A nanobody against the rice ribosomal protein uS15c

The nanobody covers a mostly helical surface of small ribosomal subunit protein uS15c from Oryzoideae, where an aromatic patch lies beside a stretch rich in lysine and arginine. All structures and binding effects described here are predicted from computer models, and none is measured.

Target sequence: MKKKGGRKIFGFMVKEEKEENWGSVEFQVFSFTNKIRRLASHLELHKKDFSSERGLRRLLGKRQRLLAYLAKKNRVRYKKLISQLDIRER

Starting nanobody: DVQLVESGGGLVQAGGSLRLSCAASGFTLSDADMYWGRQAPGKGREWVSGINLGNGTKAYASSVKGRFTISRDNAKNTLYLQMNNLKPEDTALYYCVKDNWDISNAGDTDGPRLYWGQGTQVTVSS

Co-folded model of the target and the binder:
């Protein structure tokens, strides 16, 4: 159980390990999208907050990698997710 | 301190409906991303649905989309999960979950820290 706790890819205990499904692609994209939007709004008012800017860049990268994975693995789920969250394709 | 108290679980026949409630205290519900999770016997925890802070954008796991509806009542500081057309596969302990992520830790690369309630049992008989 705790052996999996040493691997924190994307900043979670990614429970795609066989016992847990909590870290689903849909959940992770939803979570990242919420945080991305809050950070973007925050940075409009606090343009010199470089720590937050770095956080935003990292979350954008993480979300993009998950979206690319989902688009390759299951196009139907991908299209539903980006429509549900109002995410533009790039 | 943050407390999350789930209720509304029970035994229901397939095709039936239940509404779960989560009474939150120690924070304002609309100031946090909130989720429902579940854990079936012998399986890991699974995300079911989420509602984001503020504007209330909702998202669902593919297995429940179209059958379950997340909502919140900010006046009662209570989160809800309306579950319709229940199936035996929905049998699980259902948890109310608060995301502890905060703008003040925006540079933190660790994933969201989650606060879990005690859970309420839903059992769907065939």
């Amino acid at each position: 159980m705790k052996k999996k706790g040493g691997r924190k890819i994307f900043g979670f205990m990614v429970k795609e390990e066989k016992e847990e499904n909590w870290g689903s692609v849909e959940f992770q994209v939803f979570s990242f999208t919420n945080k991305i939007r809050r950070l973007a709004s925050h940075l409009e008012l606090h343009k010199k907050d470089f720590s937050s800017e770095r956080g935003l860049r990292r979350l954008l990268g993480k979300r993009q990698r998950l979206l690319a994975y989902l688009a390759k693995k299951n196009r139907v789920r991908y299209k539903k997710l980006i429509s549900q969250l109002d995410i533009r394709e790039r | 301190d943050v407390q999350l108290v789930e209720s509304g679980g029970g035994l229901v026949q397939a095709g039936g409906s239940l509404r779960l409630s989560c009474a939150a205290s120690g924070f304002t519900l609309s100031d946090a991303d909130m989720y429902w999770g579940r854990q079936a016997p012998g399986k890991g925890r699974e995300w079911v649905s989420g509602i984001n802070l503020g504007n209330g954008t909702k998202a669902y796991a593919s297995s429940v989309k179209g059958r379950f509806t997340i909502s919140r009542d900010n006046a009662k500081n209570t989160l809800y999960l309306q579950m319709n057309n229940l199936k035996p596969e929905d049998t699980a302990l259902y948890y109310c979950v608060k995301d502890n992520w905060d703008i003040s830790n925006a540079g933190d690369t660790d994933g969201p820290r989650l606060y879990w309630g005690q859970g309420t049992q839903v059992t769907v008989s065939s």

At the outset, binder Tyr35 and Trp47 rest on the aromatic patch of target Trp22, Phe27 and Phe30, while the binder's CDR3 loop reaches target Lys35, Arg38 and Leu39. Each mutant is built on, and compared with, the best design so far, called the baseline.

The Gly50Lys/Ile103Thr/Ala106Tyr mutant is predicted to show far weaker binding than the baseline. Beforehand, binder Gly50 grazes target Phe30, Ile103 lies against target Arg38, Leu39 and His42, and Ala106 meets target Ser52. The mutant cannot be placed reliably, so its contacts offer no explanation, and the changes are dropped.

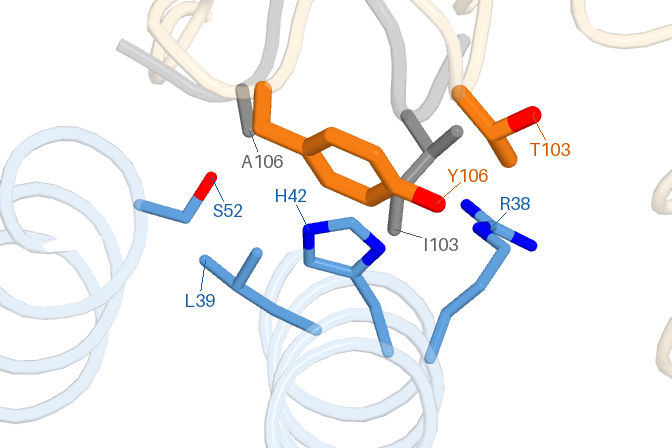
Ala106Tyr and Ile103Thr, with old side chains gray and new ones orange, beside target Arg38, Leu39, His42 and Ser52 in blue. Here and below, any dashes link polar atoms that lie close in one sampled model; the text follows the consensus of the predictions, so the two can differ.

With Leu53Gly/Gly54Ile/Thr109Tyr installed, the nanobody is predicted to prove a superior binder. In CDR2, packing against target Arg38 passes from position 53 to the new Ile54. Binder residue 109 leaves target Arg58 and Lys62 for Phe32, Lys35 and Leu59, whose nonpolar surfaces suit a ring. Either rearrangement may account for the gain, and all three changes enter the baseline.

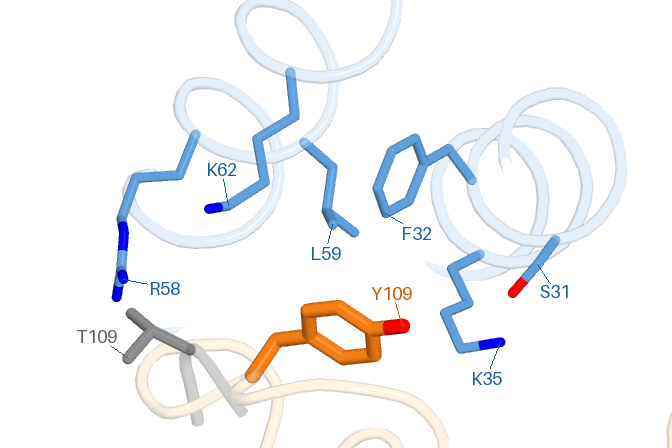
Thr109Tyr among target Phe32, Lys35, Arg58, Leu59 and Lys62.

In the Asn52Gly/Tyr109Asp mutant, the predicted bond with the target is stronger than in the baseline. Binder residue 52 gives up its hydrogen bond to target Asn34, and Asp109 trades the tyrosine's packing for contact with target Lys2. An acid may suit this basic neighborhood, and glycine may let CDR2 settle, but the contacts do not clearly explain the gain. Both changes are carried forward.

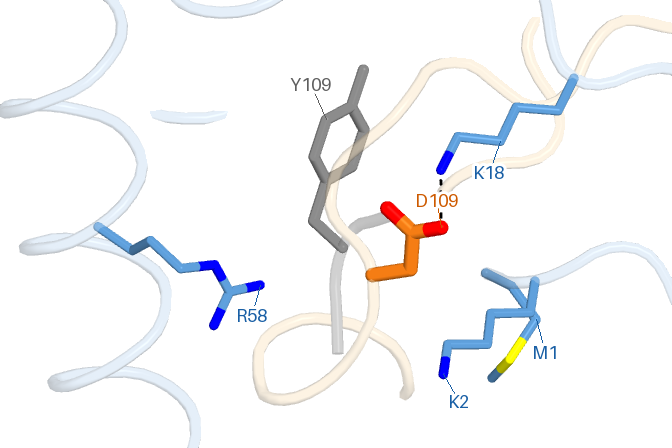
Tyr109Asp near target Lys2 and Arg58, with the old binder laid onto the new pose.

The Asp109Ile/Arg113Trp mutant is expected to bind on par with the baseline, which stays unchanged. Binder Ile109 leaves target Lys2 to lie against Arg58, Leu59 and Lys62, while binder position 113 makes no lasting contact in either form. Position 109 apparently accepts nonpolar packing in place of a charge.

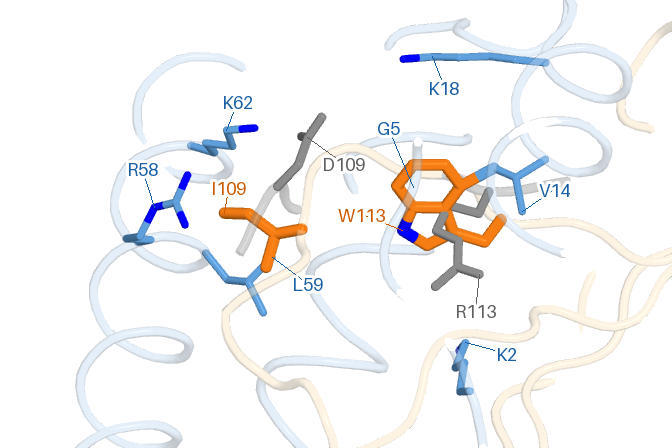
Asp109Ile and Arg113Trp with target Lys2, Arg58, Leu59 and Lys62.

With Gly52Asn/Trp101Met/Leu114His installed, the nanobody is predicted to be a far inferior binder and is set aside. Binder Asn52 regains its hydrogen bond to target Asn34, but Met101 lacks the tryptophan's contact with target Arg38, His114 comes away from target Trp22, and the binder shifts. Losing a broad ring and a nonpolar partner for Trp22 plausibly outweighs the recovered bond.

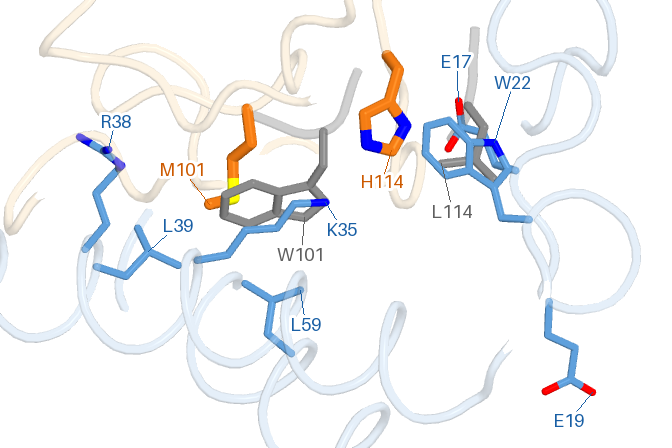
Trp101Met and Leu114His with target Trp22, Lys35, Arg38 and Leu39.

In the Gly26Arg/Tyr35His/Asp99Glu mutant, the modelled bond is about as strong as in the baseline, which is retained. Binder His35 keeps target Phe27 and Phe30 but loses Trp22. Binder Glu99 preserves the salt bridge to target Lys35 and adds a hydrogen bond to target Ser31, so loss and gain may cancel. Binder position 26 stays out of the interface.

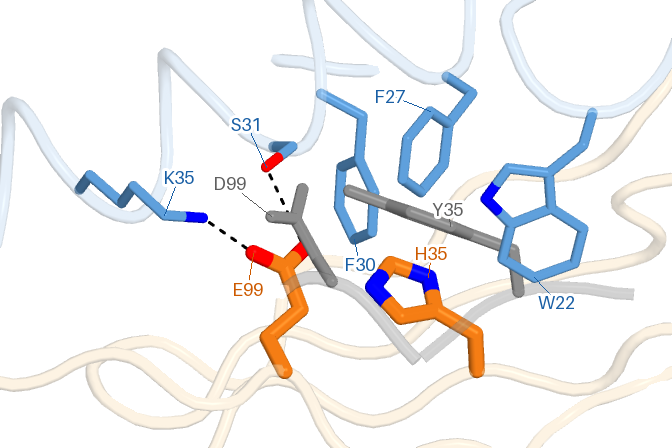
Tyr35His and Asp99Glu with target Trp22, Phe27, Phe30, Ser31 and Lys35.

The Ala32Glu/Asp33His/Tyr115Phe mutant is expected to show weaker binding, and it is not kept. In the baseline, binder Asp33 touches target Asn34 and forms a salt bridge with Arg38. As the binder moves, His33 turns to target Phe27 and Gln28, Glu32 finds no steady partner, and the bridge from binder Asp99 to target Lys35 breaks. New packing of binder Phe115 on target Val14 and Glu16 seems a poor exchange for these charge pairs.

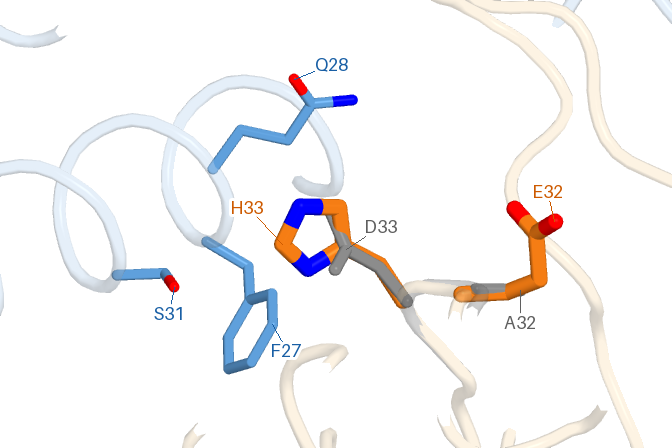
Asp33His and Ala32Glu near target Phe27, Gln28 and Ser31, with the old binder laid onto the new pose.

With Gly50Met/Gly107Thr installed, the nanobody is expected to prove an inferior binder, so the baseline stands. Both glycines only brush the target, whereas Met50 presses on target Phe27 and Phe30, and Thr107 on target Arg54. The added contacts do not explain the loss, though either glycine may provide needed room or flexibility.

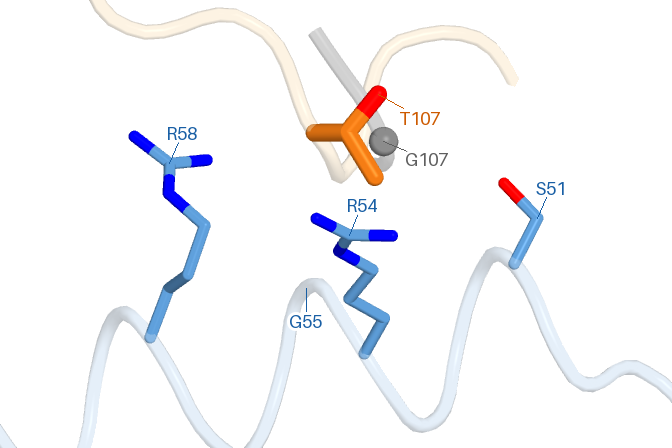
Gly107Thr beside target Ser51, Arg54, Gly55 and Arg58.

In the Gly50Glu/Asp109Asn mutant, the predicted bond is far weaker, and the changes are discarded. No dependable arrangement of the complex emerges. Asn109 removes the binder's charge near target Lys2, but isoleucine there was tolerated. Suspicion therefore falls on binder Glu50, which would put a charge beside the ring of target Phe30.

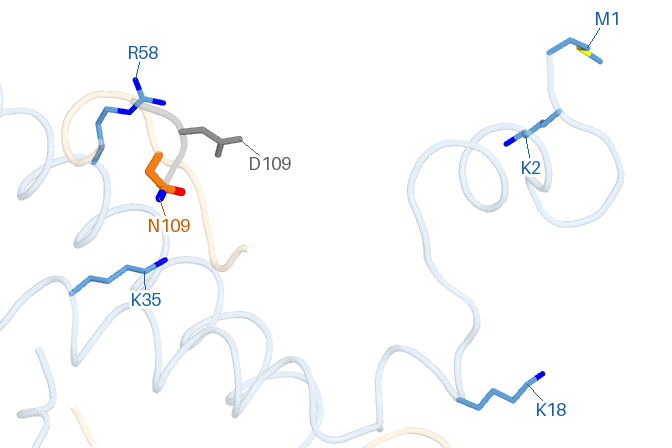
Asp109Asn with target Lys2, Lys18, Lys35 and Arg58.

The Gly50Ser/Tyr115Thr mutant is expected to bind more weakly than the baseline and is dropped. Binder Ser50 skims target Phe27 instead of Phe30, and binder position 115 still makes no steady contact. The nanobody shifts, parting its Asp33 from target Asn34 and its Tyr35 from target Phe30. Even a small side chain at position 50 may disturb the fit.

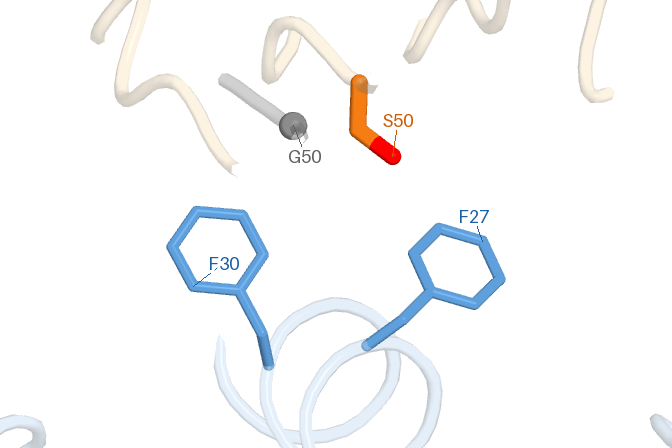
Gly50Ser beside target Phe27 and Phe30.

With Asp31Gln/Gly50Leu/Gly52Met installed, the nanobody is computed to be an inferior binder, and the baseline holds. Binder residue 31 loses its backbone hydrogen bond to target Arg38. Leu50 now rests on target Phe30 and Met52 on target Thr33 and Asn34, but the binder moves and its Tyr35 leaves Phe30. The added bulk appears to displace existing packing.

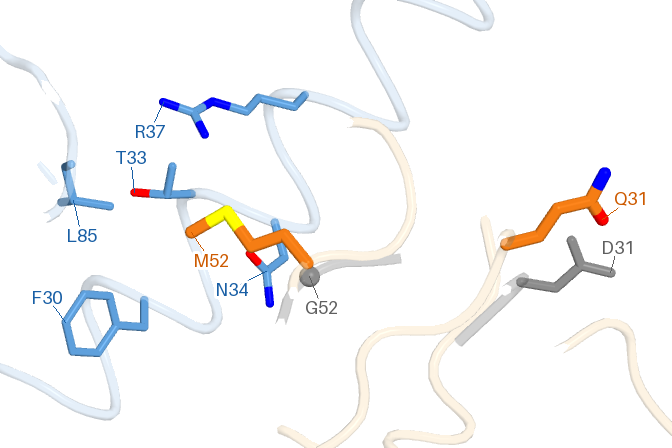
Gly52Met and Asp31Gln with target Phe30, Thr33, Asn34 and Arg37.

In the Gly26Asp/Asn55Trp/Leu114Val mutant, the modelled bond is weaker than in the baseline, so nothing is carried forward. Binder Trp55 covers target Arg37 and Arg38, where asparagine scarcely reached Arg37. Binder Val114 still meets target Trp22, and Asp26 stays clear. The binder shifts, perhaps to accommodate the larger ring or the shorter valine, but the contacts single out no cause.

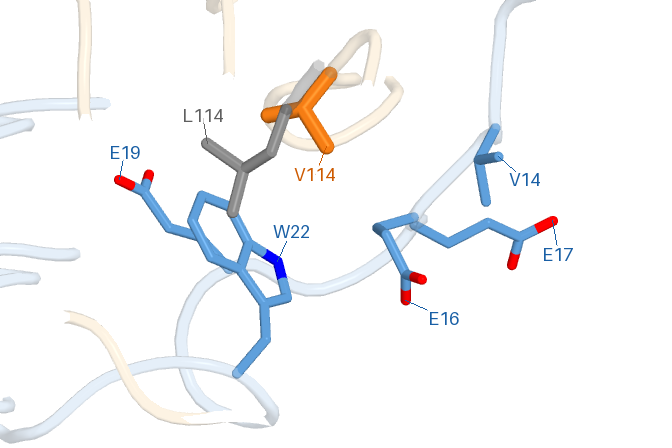
Leu114Val with target Glu17, Glu19 and Trp22.

The Asp33Gln/Asp109Gln mutant is predicted to show weaker binding, leaving the baseline in place. In a shifted complex, binder Gln33 touches target Asn34 and Lys35 but cannot form the salt bridge to Arg38, and binder residue 109 moves from target Lys2 to Arg58. Removing acids probably reduces attraction to this basic surface.

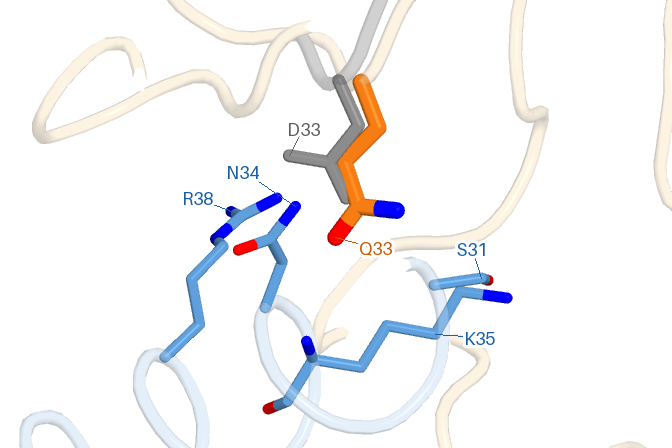
Asp33Gln beside target Ser31, Asn34, Lys35 and Arg38.

With Ala106Phe/Tyr115Met installed, the nanobody is predicted to prove a roughly equivalent binder, and the baseline is kept. Binder residue 106 exchanges target Leu39 and Ser52 for Gly55, binder Trp47 gains target Phe30, and Met115, like the tyrosine, has no steady partner. The larger side chain at 106 seems to relocate contact without improving it.

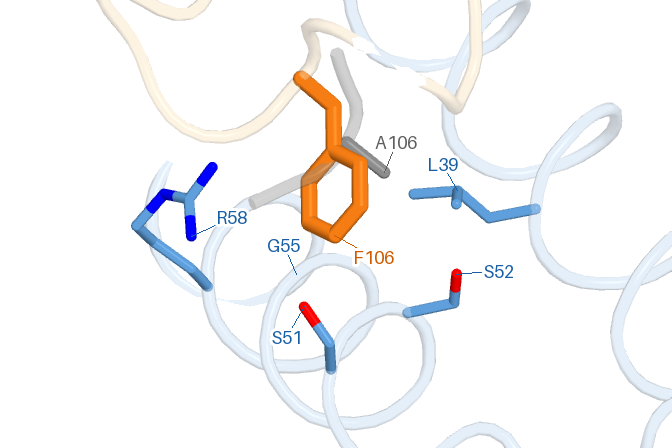
Ala106Phe among target Leu39, Ser52, Gly55 and Arg58.

In the Gly52Asn/Ile54Gly mutant, the predicted bond is weaker than in the baseline, and both reversions are rejected. Binder Asn52 again forms a hydrogen bond with target Asn34, but Gly54 loses the isoleucine's packing against target Arg37 and Arg38, and the binder shifts. Covering the hydrocarbon stems of these arginines may be worth more than that bond.

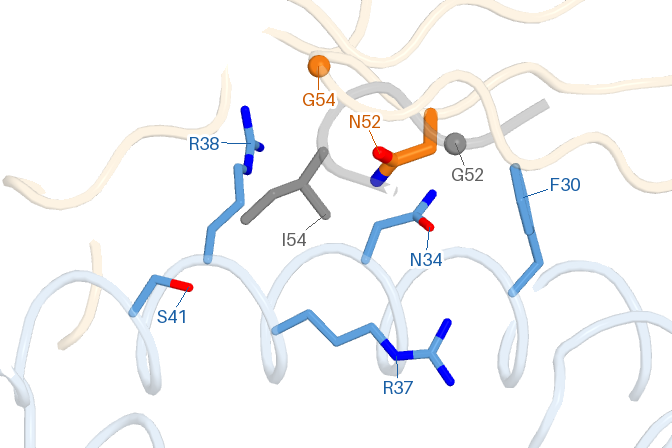
Gly52Asn and Ile54Gly with target Phe30, Asn34, Arg37 and Arg38.

The Asp33Glu/Trp101Phe/Leu114Val mutant is expected to show far weaker binding and is not adopted. Each change is conservative: binder Glu33 keeps the bridge to target Arg38, Phe101 keeps target Lys35, Arg38 and Leu39, and Val114 keeps target Trp22 while reaching Glu17 and Glu19. Yet the binder moves, and its Tyr35 and Trp47 both lose Trp22. Side-chain size seems to matter as well as chemical class.

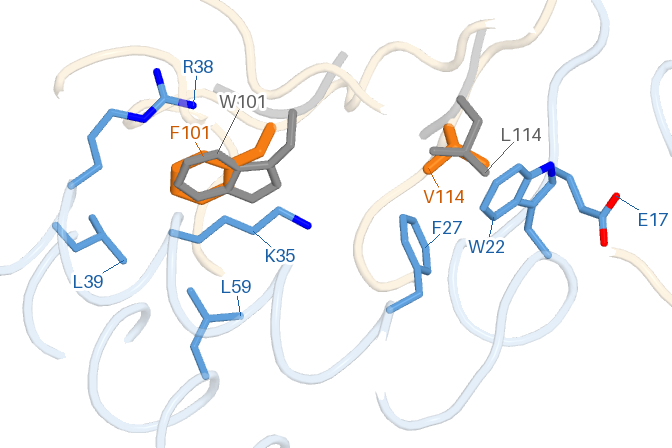
Trp101Phe and Leu114Val with target Glu17, Trp22, Lys35, Arg38 and Leu39.

The best design overall is the third mutant, which differs from the start by Asn52Gly/Leu53Gly/Gly54Ile/Thr109Asp. It is predicted to bind far better than the starting nanobody, and its interface is modelled with moderate confidence.

Final nanobody: DVQLVESGGGLVQAGGSLRLSCAASGFTLSDADMYWGRQAPGKGREWVSGIGGINGTKAYASSVKGRFTISRDNAKNTLYLQMNNLKPEDTALYYCVKDNWDISNAGDDDGPRLYWGQGTQVTVSS

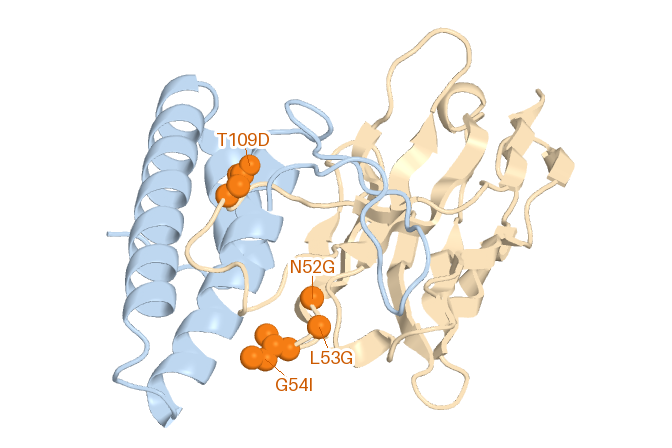
The whole final complex, with the target pale blue, the binder pale orange and side chains that differ from the start as orange spheres.

The predictions favor a binder that covers the target's aromatic patch with nonpolar side chains and meets its basic helix with acids. Binder Tyr35, Trp47, Leu114 and Trp116 gather around target Trp22, while binder Asp33 and an acid at 99 pair with target Arg38 and Lys35, respectively. Large nonpolar side chains, namely binder Ile54, Trp101 and Ile103, cover target Arg38 and its neighbors. Glycine is favored at binder positions 50 and 52, whereas position 109 accepts aspartate or isoleucine.

The changes to avoid are any added side chain at binder position 50, especially a charged one, loss of the charge at 33, and replacement of Trp101 or Leu114. Because every mutant combines changes, these assignments remain inferences. Added contacts bring no predicted benefit here when they unseat the aromatic packing or the salt bridges already in place.